The target was nuclear hormone receptor family member nhr-6 from Rhabditida, named by orthology to a C. elegans protein.

Target sequence, possibly a single domain: MFNDRITSGPSGLQSTTASSDPFGEDKLCAVCSDRAVCQHYGARTCEGCKGFFKRTVQKKAQYVCTGNKNCTIDKRFRSRCQYCRFQKCIAVGMVKEGKL

Starting antibody Fv, numbered sequentially along each chain: VH: QVQLLESGGGLVQPGRSLRLSCAASGFTLNDYSMHWVRQPPGKGLEWVSGSAKGGKNSVYADSVKGRFTISRDSAKNSLHLQMNSLRVEDTALYYCAKRSKYIDSSGAVVYPLDIWGQGTMVTVSS VL: AIRMTQSPSSLSASVGDRVTITCRASQSVYDSLNWYQQKPGKAPNLLIYAADNLESGVPSRFSGSGSGTDFTLTISSLQPEDFATYYCQQDLKVPWTFGGGTKVEIK

Computed backbone of the complex, before any changes:
């Protein structure tokens, strides 16, 4: 699911979704377990986590966790805690200078 | 122990039919996508067909579309390939294969074809 | 369909040699690239998945690298049991396609 780029209707989703696995075994984002076809910034991530990481680094954003800094990050709840989402991006190896 | 065992190959004339079977053991076949991959003698590998988890969708290579039908028998935990209107170019060793869930070094989920049967030989010749 | 081109089609090398096999995709497959080893009379065995991840039980002399369109399988010190044909395979987009294979012979 592409939070930043989701448009209404199937056509918008199809045009921004990197892949659709016809067998029901989609490759999954390391951060949120949404569908992901490739690496971004050094980790296999969905377009949503790619964009989130890019924006966070570009804007030097700093977030606060209102929980215990261990919030569950999945495609349904990834937007509920930006702090934990970004920490998980770092934990799975995402870096701005994505040369490996 | 996870295993796949193909059967049903043989020698047939062009235009005839064969039905291949793939018996799965050590896992529930309907929990995974299942695939047929063939290899003509002395040549490389060609993906032929796949059946989605639970048999909800079937996909075919263009070379076999309309002639081959992939199916499952959940009671026997088996995969099948009905091959109609066989041609000489369908001559190959036919493998049954399955994807498994893998976690890569970054924690992402991927599904490579990791479990293969031994294959069953289909020869189409007049 | 995404065409996969392997090179060389065959090679001979001595035990202990470093062997490099390349695979080129006709369009980007990102990291959706697997490598298989097939010994004569046997089914293919998975060696490398997602471009550079080593399958369990595969010796550490095997490694994969690359992304996008250009991929490499490397055997750092060739052993007699590595006599086999090696195939790359993209699993990004159906129909999944394999390279033509690279036959490795031991001198």
């Amino acid at each position: 699911m592409f939070n930043d780029r989701i448009t209404s209707g199937p056509s918008g989703l199809q045009s921004t979704t990197a892949s659709s696995d016809p067998f029901g075994e989609d490759k999954l984002c390391a951060v949120c377990s949404d569908r992901a076809v490739c690496q971004h910034y050094g980790a296999r991530t969905c377009e949503g986590c790619k964009g989130f990481f890019k924006r966070t680094v570009q804007k030097k954003a700093q977030y606060v966790c209102t929980g215990n800094k261990n919030c569950t990050i999945d495609k349904r709840f990834r937007s509920r805690c930006q702090y934990c989402r970004f920490q998980k991006c770092i934990a799975v190896g995402m870096v701005k200078e994505g040369k490996l | 122990q996870v295993q796949l065992l193909e059967s049903g190959g043989g020698l047939v004339q062009p235009g005839r039919s064969l039905r291949l079977s793939c018996a799965a053991s050590g896992f529930t076949l309907n929990d995974y996508s299942m695939h047929w991959v063939r290899q003509p003698p002395g040549k490389g590998l060609e993906w032929v067909s796949g059946s989605a988890k639970g048999g909800k969708n079937s996909v075919y290579a263009d070379s076999v579309k309309g002639r081959f039908t992939i199916s499952r028998d959940s009671a026997k935990n088996s995969l099948h390939l009905q091959m109609n209107s066989l041609r000489v170019e369908d001559t190959a060793l036919y493998y049954c294969a399955k994807r498994s869930k893998y976690i890569d070094s970054s924690g992402a989920v991927v599904y490579p074809l990791d479990i293969w049967g031994q294959g069953t030989m289909v020869t189409v010749s007049s | 369909a995404i065409r996969m081109t392997q090179s060389p089609s065959s090679l001979s090398a001595s035990v202990g040699d470093r062997v490099t096999i390349t695979c080129r995709a006709s369009q980007s497959v990102y990291d959706s690239l697997n490598w298989y080893q097939q010994k004569p009379g046997k089914a293919p065995n998975l060696l490398i998945y997602a471009a550079d991840n080593l399958e369990s039980g595969v010796p550490s002399r095997f490694s994969g690298s690359g992304s996008g369109t250009d991929f490499t399988l490397t055997i750092s010190s060739l052993q007699p049991e590595d006599f086999a044909t090696y195939y790359c395979q993209q699993d990004l987009k159906v129909p999944w396609t394999f390279g033509g294979g690279t036959k490795v012979e031991i001198k």

All structures and binding effects described here were predicted by a model, and none was measured in an experiment.

Heavy-chain Ser51, in CDR-H2, was changed to Met. The starting design, which served as the reference until a variant improved on it, had no reliable pose on the target, so the serine's contacts were unknown. The variant was predicted to be neither a stronger nor a weaker binder. Its pose was also uncertain, and Ser51 stayed.

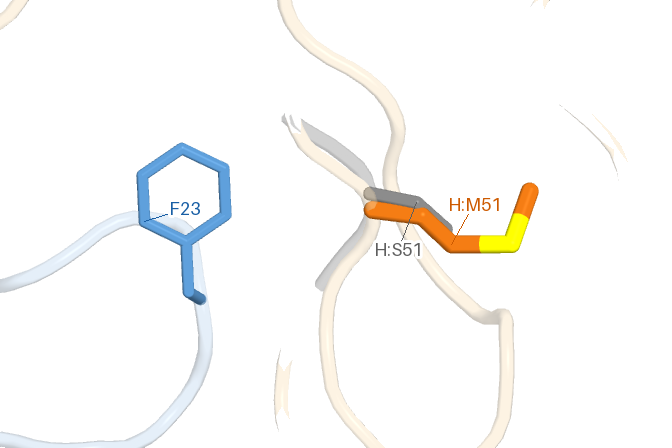
Heavy-chain Ser51 to Met near target Phe23, with the old side chain in gray, the new one in orange and the target in blue. Only one of the repeated predictions is pictured each time, with dashes for its possible hydrogen bonds; only those that persist from model to model count as bonds in the text.

Heavy-chain His35, in CDR-H1, was changed to Lys, again with no dependable picture of what the old residue touched. Adding this substitution was expected to make binding weaker. The variant, with its flexible, positively charged side chain, could not be placed reliably either, so no contact explained the decline.

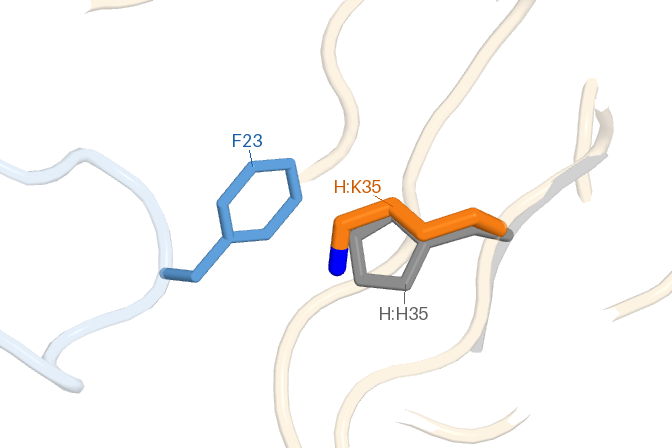
Heavy-chain His35 to Lys near target Phe23, with the earlier binder overlaid on the variant's pose.

Heavy-chain His35, its partners still unknown, was next changed to Leu. Introducing leucine gave a decline in predicted binding, and the pose remained unresolved. Since a charged and an aliphatic replacement both fared worse, the histidine ring may have offered a shape or hydrogen bond that neither could copy. His35 was kept.

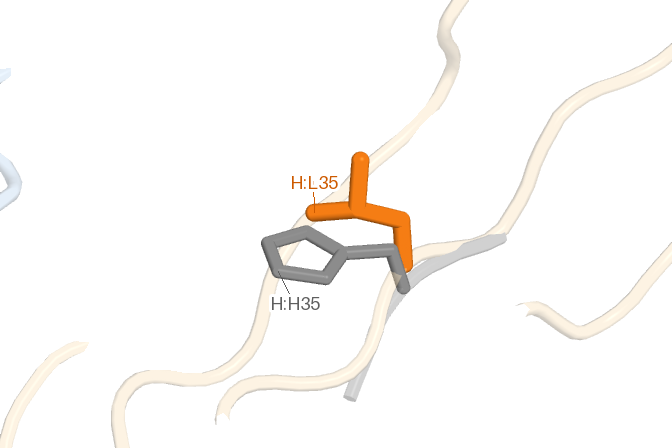
Heavy-chain His35 to Leu, with the earlier binder overlaid on the variant's pose and no target residue close enough to draw.

Light-chain Ala50, in CDR-L2, had no assignable contacts and was changed to Asp. Built from the starting design, this variant was the stronger binder in the prediction. A well-defined pose emerged, in which Asp50 formed a salt bridge with target Arg44 and its backbone hydrogen-bonded to target Gln39. The carboxylate probably supplied an electrostatic anchor that a methyl group could not. This variant became the reference.

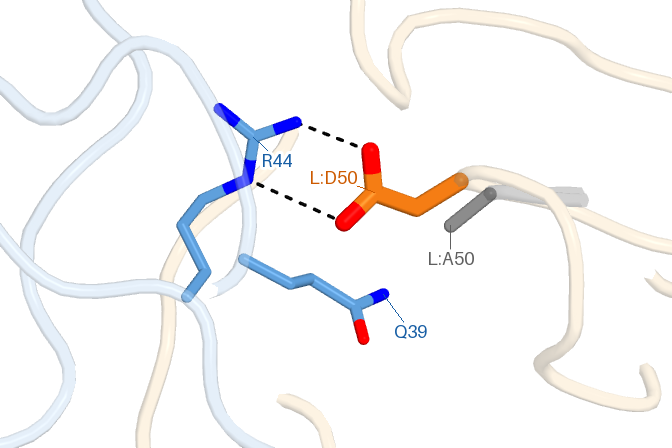
Light-chain Ala50 to Asp, with target Gln39 and Arg44.

Heavy-chain Ser58, a CDR-H2 residue with no persistent contact to the target, was changed to Thr. Adding the substitution was predicted to leave binding about the same. Threonine did not engage the target either, so its extra methyl group apparently had nothing to act on. The reference stood.

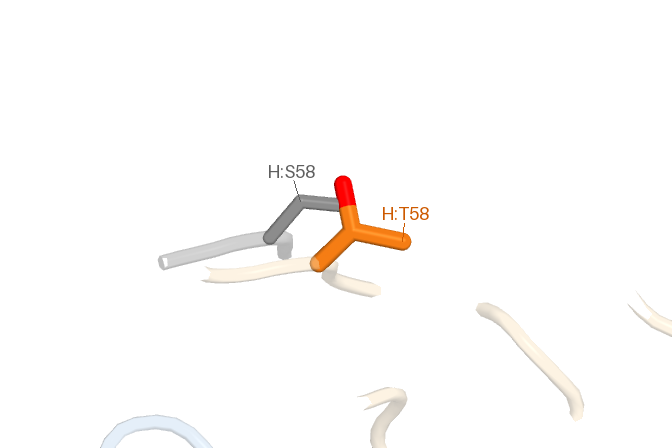
Heavy-chain Ser58 to Thr, with no target residue close enough to draw.

Light-chain Tyr30, in CDR-L1, rested against target Val37 and Cys38 and was changed to Phe. Removing the hydroxyl brought no real shift in computed binding. Phenylalanine lay against the same residues, which suggested that the ring made the contact and the hydroxyl added little. Tyr30 was retained.

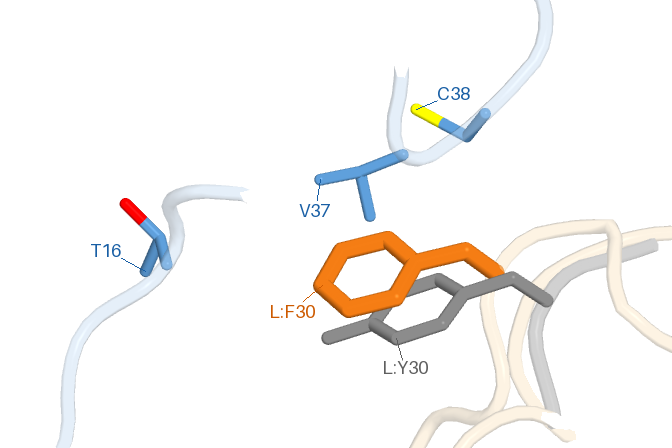
Light-chain Tyr30 to Phe, with target Thr16, Val37 and Cys38.

Heavy-chain Ala108, in CDR-H3, sat against target Ala30 and Arg44 and was changed to Val. The resulting variant was modelled as a far weaker binder than the reference. It no longer settled into a trustworthy pose. The alanine probably occupied a space too tight for a branched side chain, and it was kept.

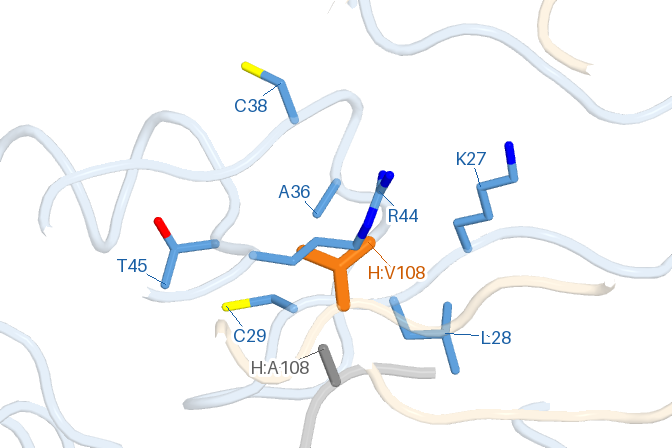
Heavy-chain Ala108 to Val, overlaid on the earlier design's pose among target residues including Leu28, Cys29 and Arg44.

Heavy-chain Val109, also in CDR-H3, was changed to Asn. The valine touched target Leu28 and shared a backbone-to-backbone hydrogen bond with it. Adding asparagine was expected to weaken binding. The pose became uncertain, leaving no new contacts to read. A polar amide was likely a poorer neighbour for leucine, and may have held the backbone less well in its pairing geometry. Val109 stayed.

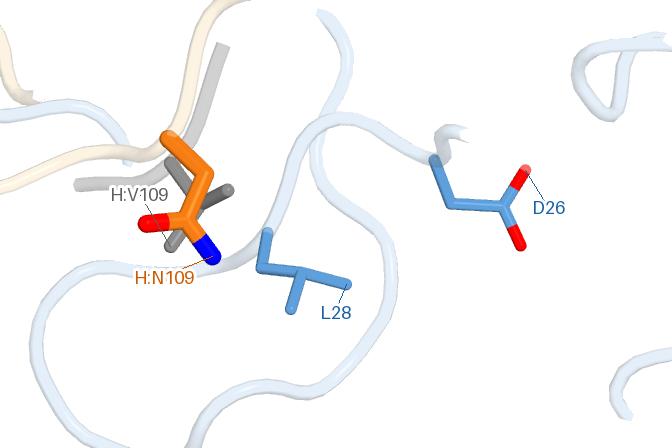
Heavy-chain Val109 to Asn, with target Asp26 and Leu28.

Heavy-chain Ser33, in CDR-H1, was changed to Tyr. The serine lay against target Phe23 and hydrogen-bonded to target Glu25 through both its backbone and its side chain. Introducing tyrosine produced a steep decline in predicted binding. No reliable pose remained. The large ring probably crowded the target loop while carrying the hydroxyl too far out to replace the serine's bond. The substitution was dropped.

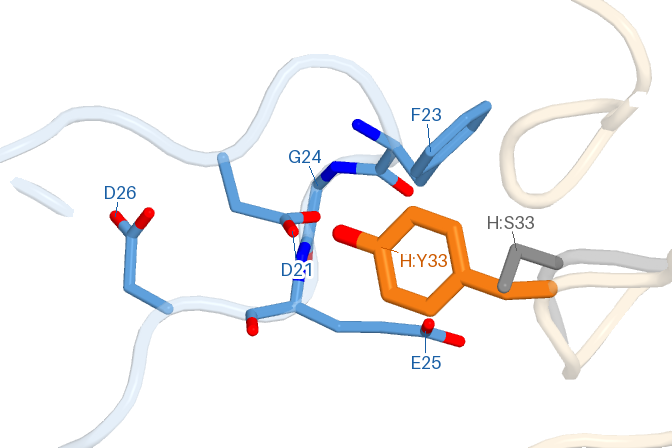
Heavy-chain Ser33 to Tyr, overlaid on the earlier design's pose near target residues including Phe23, Gly24 and Glu25.

Light-chain Asp52, in CDR-L2, hydrogen-bonded to target Gln39 and was changed to Glu. This variant was computed to bind about as well as the reference. The longer side chain only grazed Gln39. That target residue also lost its packing with light-chain Asp31 and its bond to the backbone of light-chain Asp50, while the backbone of light-chain Asp91 lost a hydrogen bond to target Lys27. These contacts seemed to contribute little on balance, and the reference was unchanged.

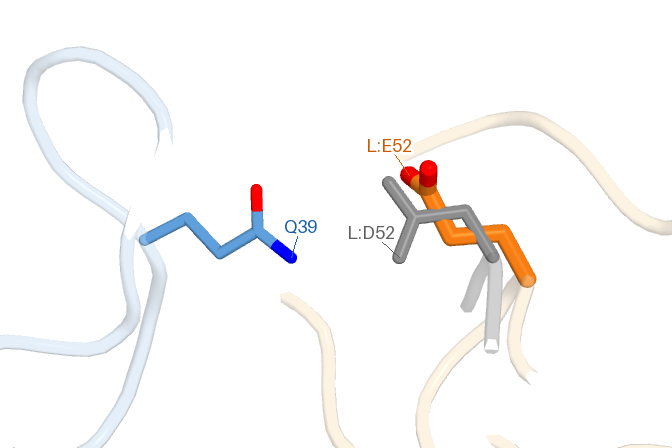
Light-chain Asp52 to Glu, with target Gln39.

Heavy-chain Arg99, in CDR-H3, was changed to Tyr. The arginine formed salt bridges with target Asp21 and Glu25 and also lay along Glu25. Adding this substitution was predicted to make binding much weaker. The variant could not be placed with confidence. A neutral, rigid ring presumably could not stand in for a long, positive side chain joining the two acids. Arg99 was kept.

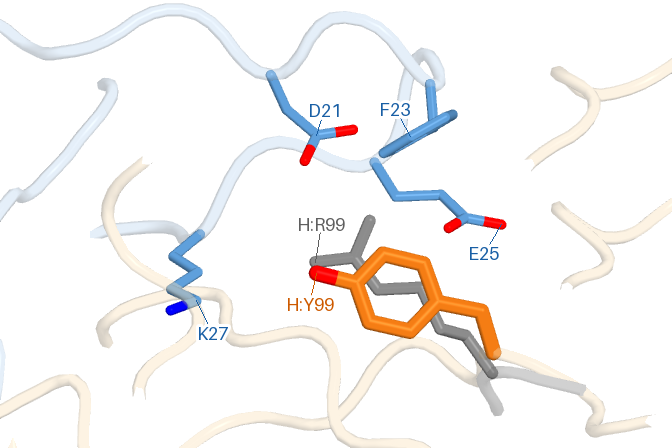
Heavy-chain Arg99 to Tyr, overlaid on the earlier design's pose with target Asp21, Phe23, Glu25 and Lys27.

Heavy-chain Tyr111, in CDR-H3, leaned on target Glu25 and Asp26 and was changed to Trp. Introducing tryptophan gave an improvement in modelled binding. Trp111 kept the packing against Glu25 and formed a hydrogen bond to the backbone of Asp26. The indole likely suited this loop because it combined a broad aromatic face with an NH placed to reach a backbone carbonyl. This variant, which also carried light-chain Asp50, became the reference.

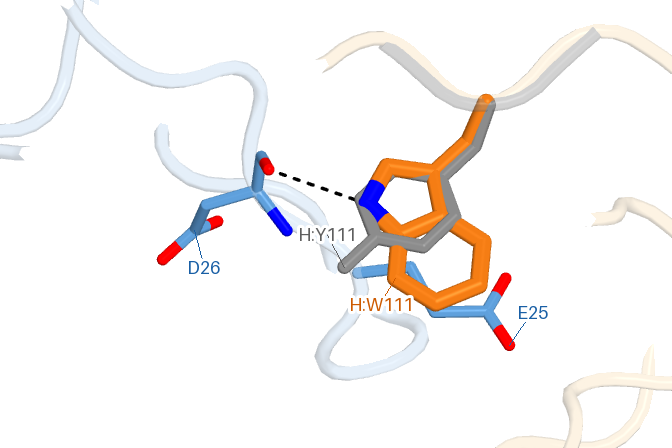
Heavy-chain Tyr111 to Trp, with target Glu25 and Asp26.

Heavy-chain Ala108, still against target Ala30 and Arg44, was changed to Lys. Built from the updated reference, the variant was predicted to be by far the weaker binder. It had no dependable pose. Repulsion from target Arg44 may have contributed, but neutral valine had also fared badly, so lack of room was the simpler explanation for both. Ala108 stayed.

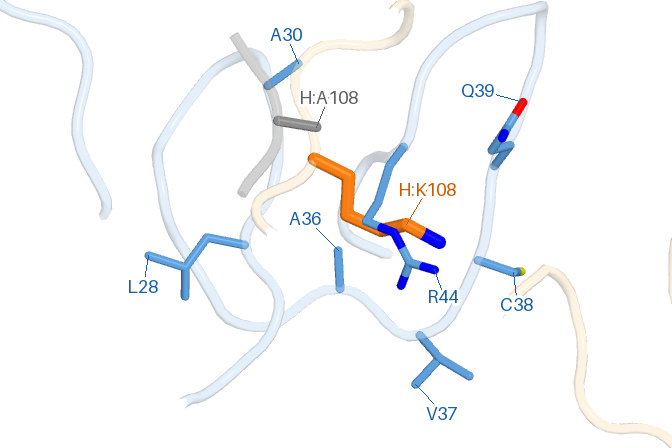
Heavy-chain Ala108 to Lys, overlaid on the earlier design's pose among target residues including Ala30, Cys38 and Arg44.

Light-chain Tyr30 to Phe was tried again, now alongside heavy-chain Trp111, with the tyrosine still touching target Val37 and Cys38. Adding it was expected to make binding essentially no different. Phenylalanine preserved both contacts, again suggesting that the hydroxyl was dispensable. It was not carried forward.

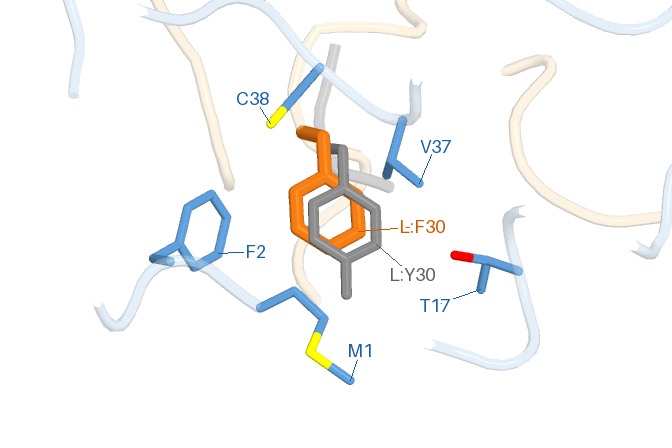
Light-chain Tyr30 to Phe, with target residues including Val37 and Cys38.

Light-chain Ser32, in CDR-L1, hydrogen-bonded to target Lys27 and was changed to Asn. Introducing asparagine brought a large improvement in predicted binding. Asn32 kept the bond to Lys27 and added hydrogen bonds to target Arg44 and the backbone of target Val37. The longer reach of the amide, with its separate donor and acceptor groups, probably let it tie these sites together. This apparently outweighed the loss of hydrogen bonds between heavy-chain Lys53 and the backbone of target Gly24, and between the backbone of light-chain Asp50 and target Gln39. The variant became the reference.

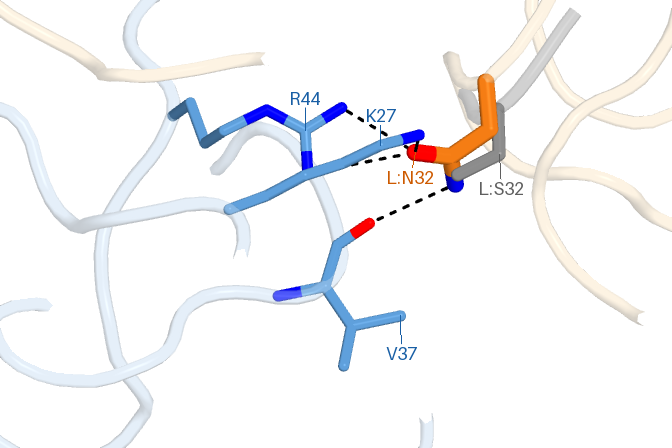
Light-chain Ser32 to Asn, with target Lys27, Val37 and Arg44.

Light-chain Asn32, bonded to target Lys27, Arg44 and the Val37 backbone, was then changed to Asp. This variant was computed to be a much weaker binder than the reference. Asp32 lay against Lys27 and formed salt bridges with both Lys27 and Arg44, but the bond to Val37 was gone. The likely cause was that a carboxylate could not donate a hydrogen bond to a backbone carbonyl. Extra negative charge may also have been unwelcome near light-chain Asp31, Asp50 and Asp91. Asn32 was kept.

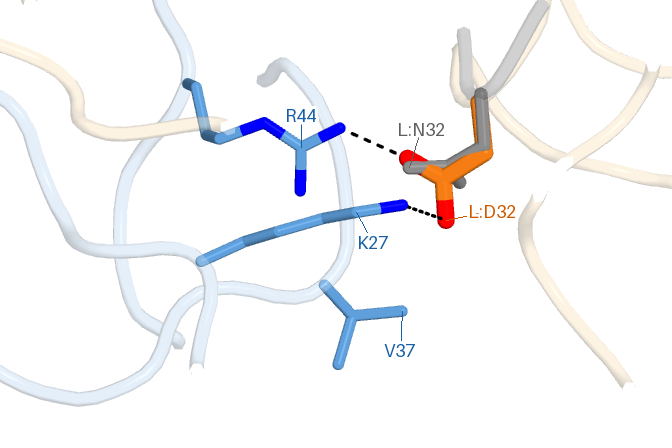
Light-chain Asn32 to Asp, with target Lys27, Val37 and Arg44.

Heavy-chain Val109, which still touched target Leu28 and paired with its backbone, was changed to Glu. Adding glutamate was predicted to make binding weaker. Both contacts survived, so they alone did not explain the result. Taken with the asparagine variant, it suggested a preference for a nonpolar, beta-branched residue beside the leucine, and nearby target Asp26 may also have repelled the glutamate. Val109 was retained.

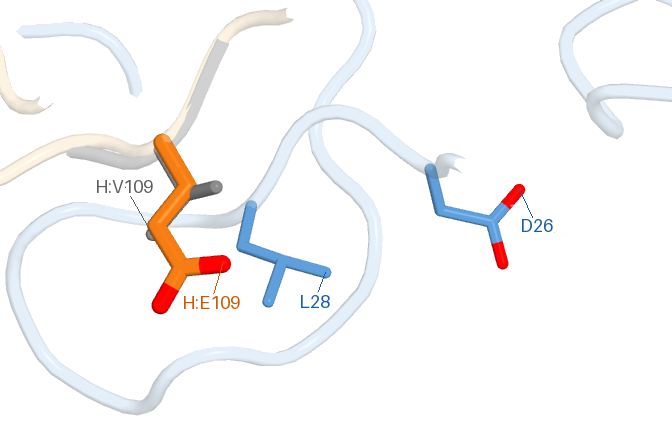
Heavy-chain Val109 to Glu, with target Asp26 and Leu28.

Heavy-chain Tyr102, in CDR-H3, made no lasting contact with the target and was changed to Thr. Introducing threonine gave an improvement in computed binding. Thr102 had no stable target partner either, although light-chain Asp50 gained a salt bridge with target Lys27. The smaller residue may have let the loops settle differently, but no direct contact accounted for the gain. This variant became the reference.

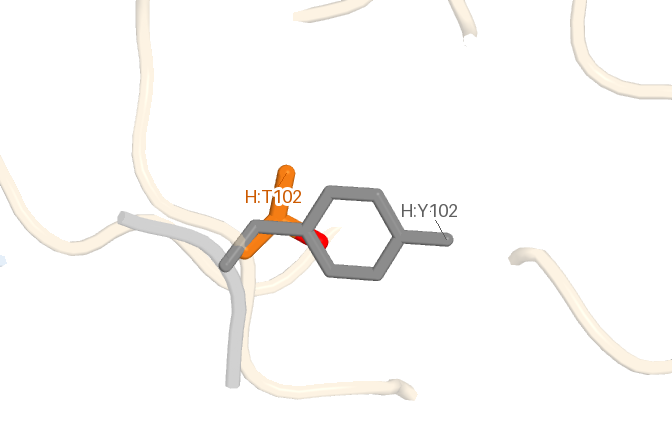
Heavy-chain Tyr102 to Thr, with no target residue close enough to draw.

The best design overall combined light-chain Ala50 to Asp and Ser32 to Asn with heavy-chain Tyr102 to Thr and Tyr111 to Trp. It was predicted to bind far better than the starting design, through a confidently modelled interface lying almost entirely on target loops.

Final sequence: VH: QVQLLESGGGLVQPGRSLRLSCAASGFTLNDYSMHWVRQPPGKGLEWVSGSAKGGKNSVYADSVKGRFTISRDSAKNSLHLQMNSLRVEDTALYYCAKRSKTIDSSGAVVWPLDIWGQGTMVTVSS VL: AIRMTQSPSSLSASVGDRVTITCRASQSVYDNLNWYQQKPGKAPNLLIYDADNLESGVPSRFSGSGSGTDFTLTISSLQPEDFATYYCQQDLKVPWTFGGGTKVEIK

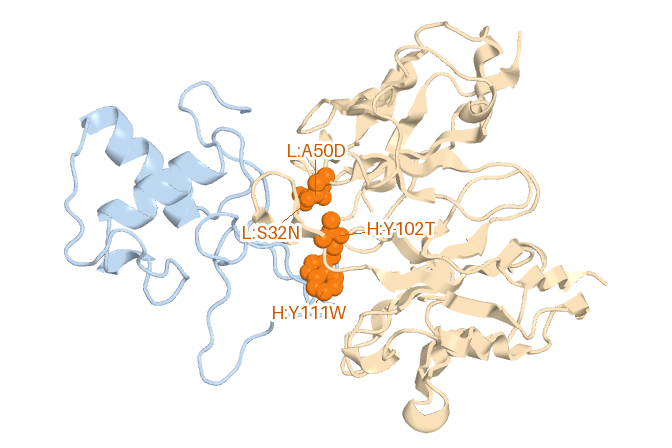
The whole final complex, with the target in pale blue, the binder in pale orange and the side chains that differ from the start as orange spheres.

Taken together, the predictions favored a binder that met the target's acidic and basic patches with separate, complementary groups. On the acidic side, they favored a long positive side chain at heavy-chain Arg99 for target Asp21 and Glu25, a small hydroxyl-bearing one at heavy-chain Ser33, and an aromatic donor at heavy-chain Trp111 that reached the backbone of target Asp26. Nearby, target Phe23 was surrounded by heavy-chain Ser33, His35, Ala52 and Val59 and light-chain Val94 and Trp96, though most of these were never varied.

On the basic side, target Lys27 and Arg44 were best served by an acid at light-chain position 50 and a neutral amide at light-chain position 32, which also bonded to the backbone of target Val37. The favored packing came from a very small residue at heavy-chain position 108, a nonpolar one at heavy-chain position 109 beside target Leu28, and either Tyr or Phe at light-chain position 30. Threonine was preferred to tyrosine at heavy-chain position 102, probably for indirect reasons.

The predictions disfavored added bulk at heavy-chain positions 33 and 108, loss of the charge at heavy-chain Arg99, polar replacements for heavy-chain Val109 and, in the starting design, Lys or Leu in place of heavy-chain His35. They also disfavored an acid at light-chain position 32, where new salt bridges did not appear to make up for a lost hydrogen bond to the target's backbone.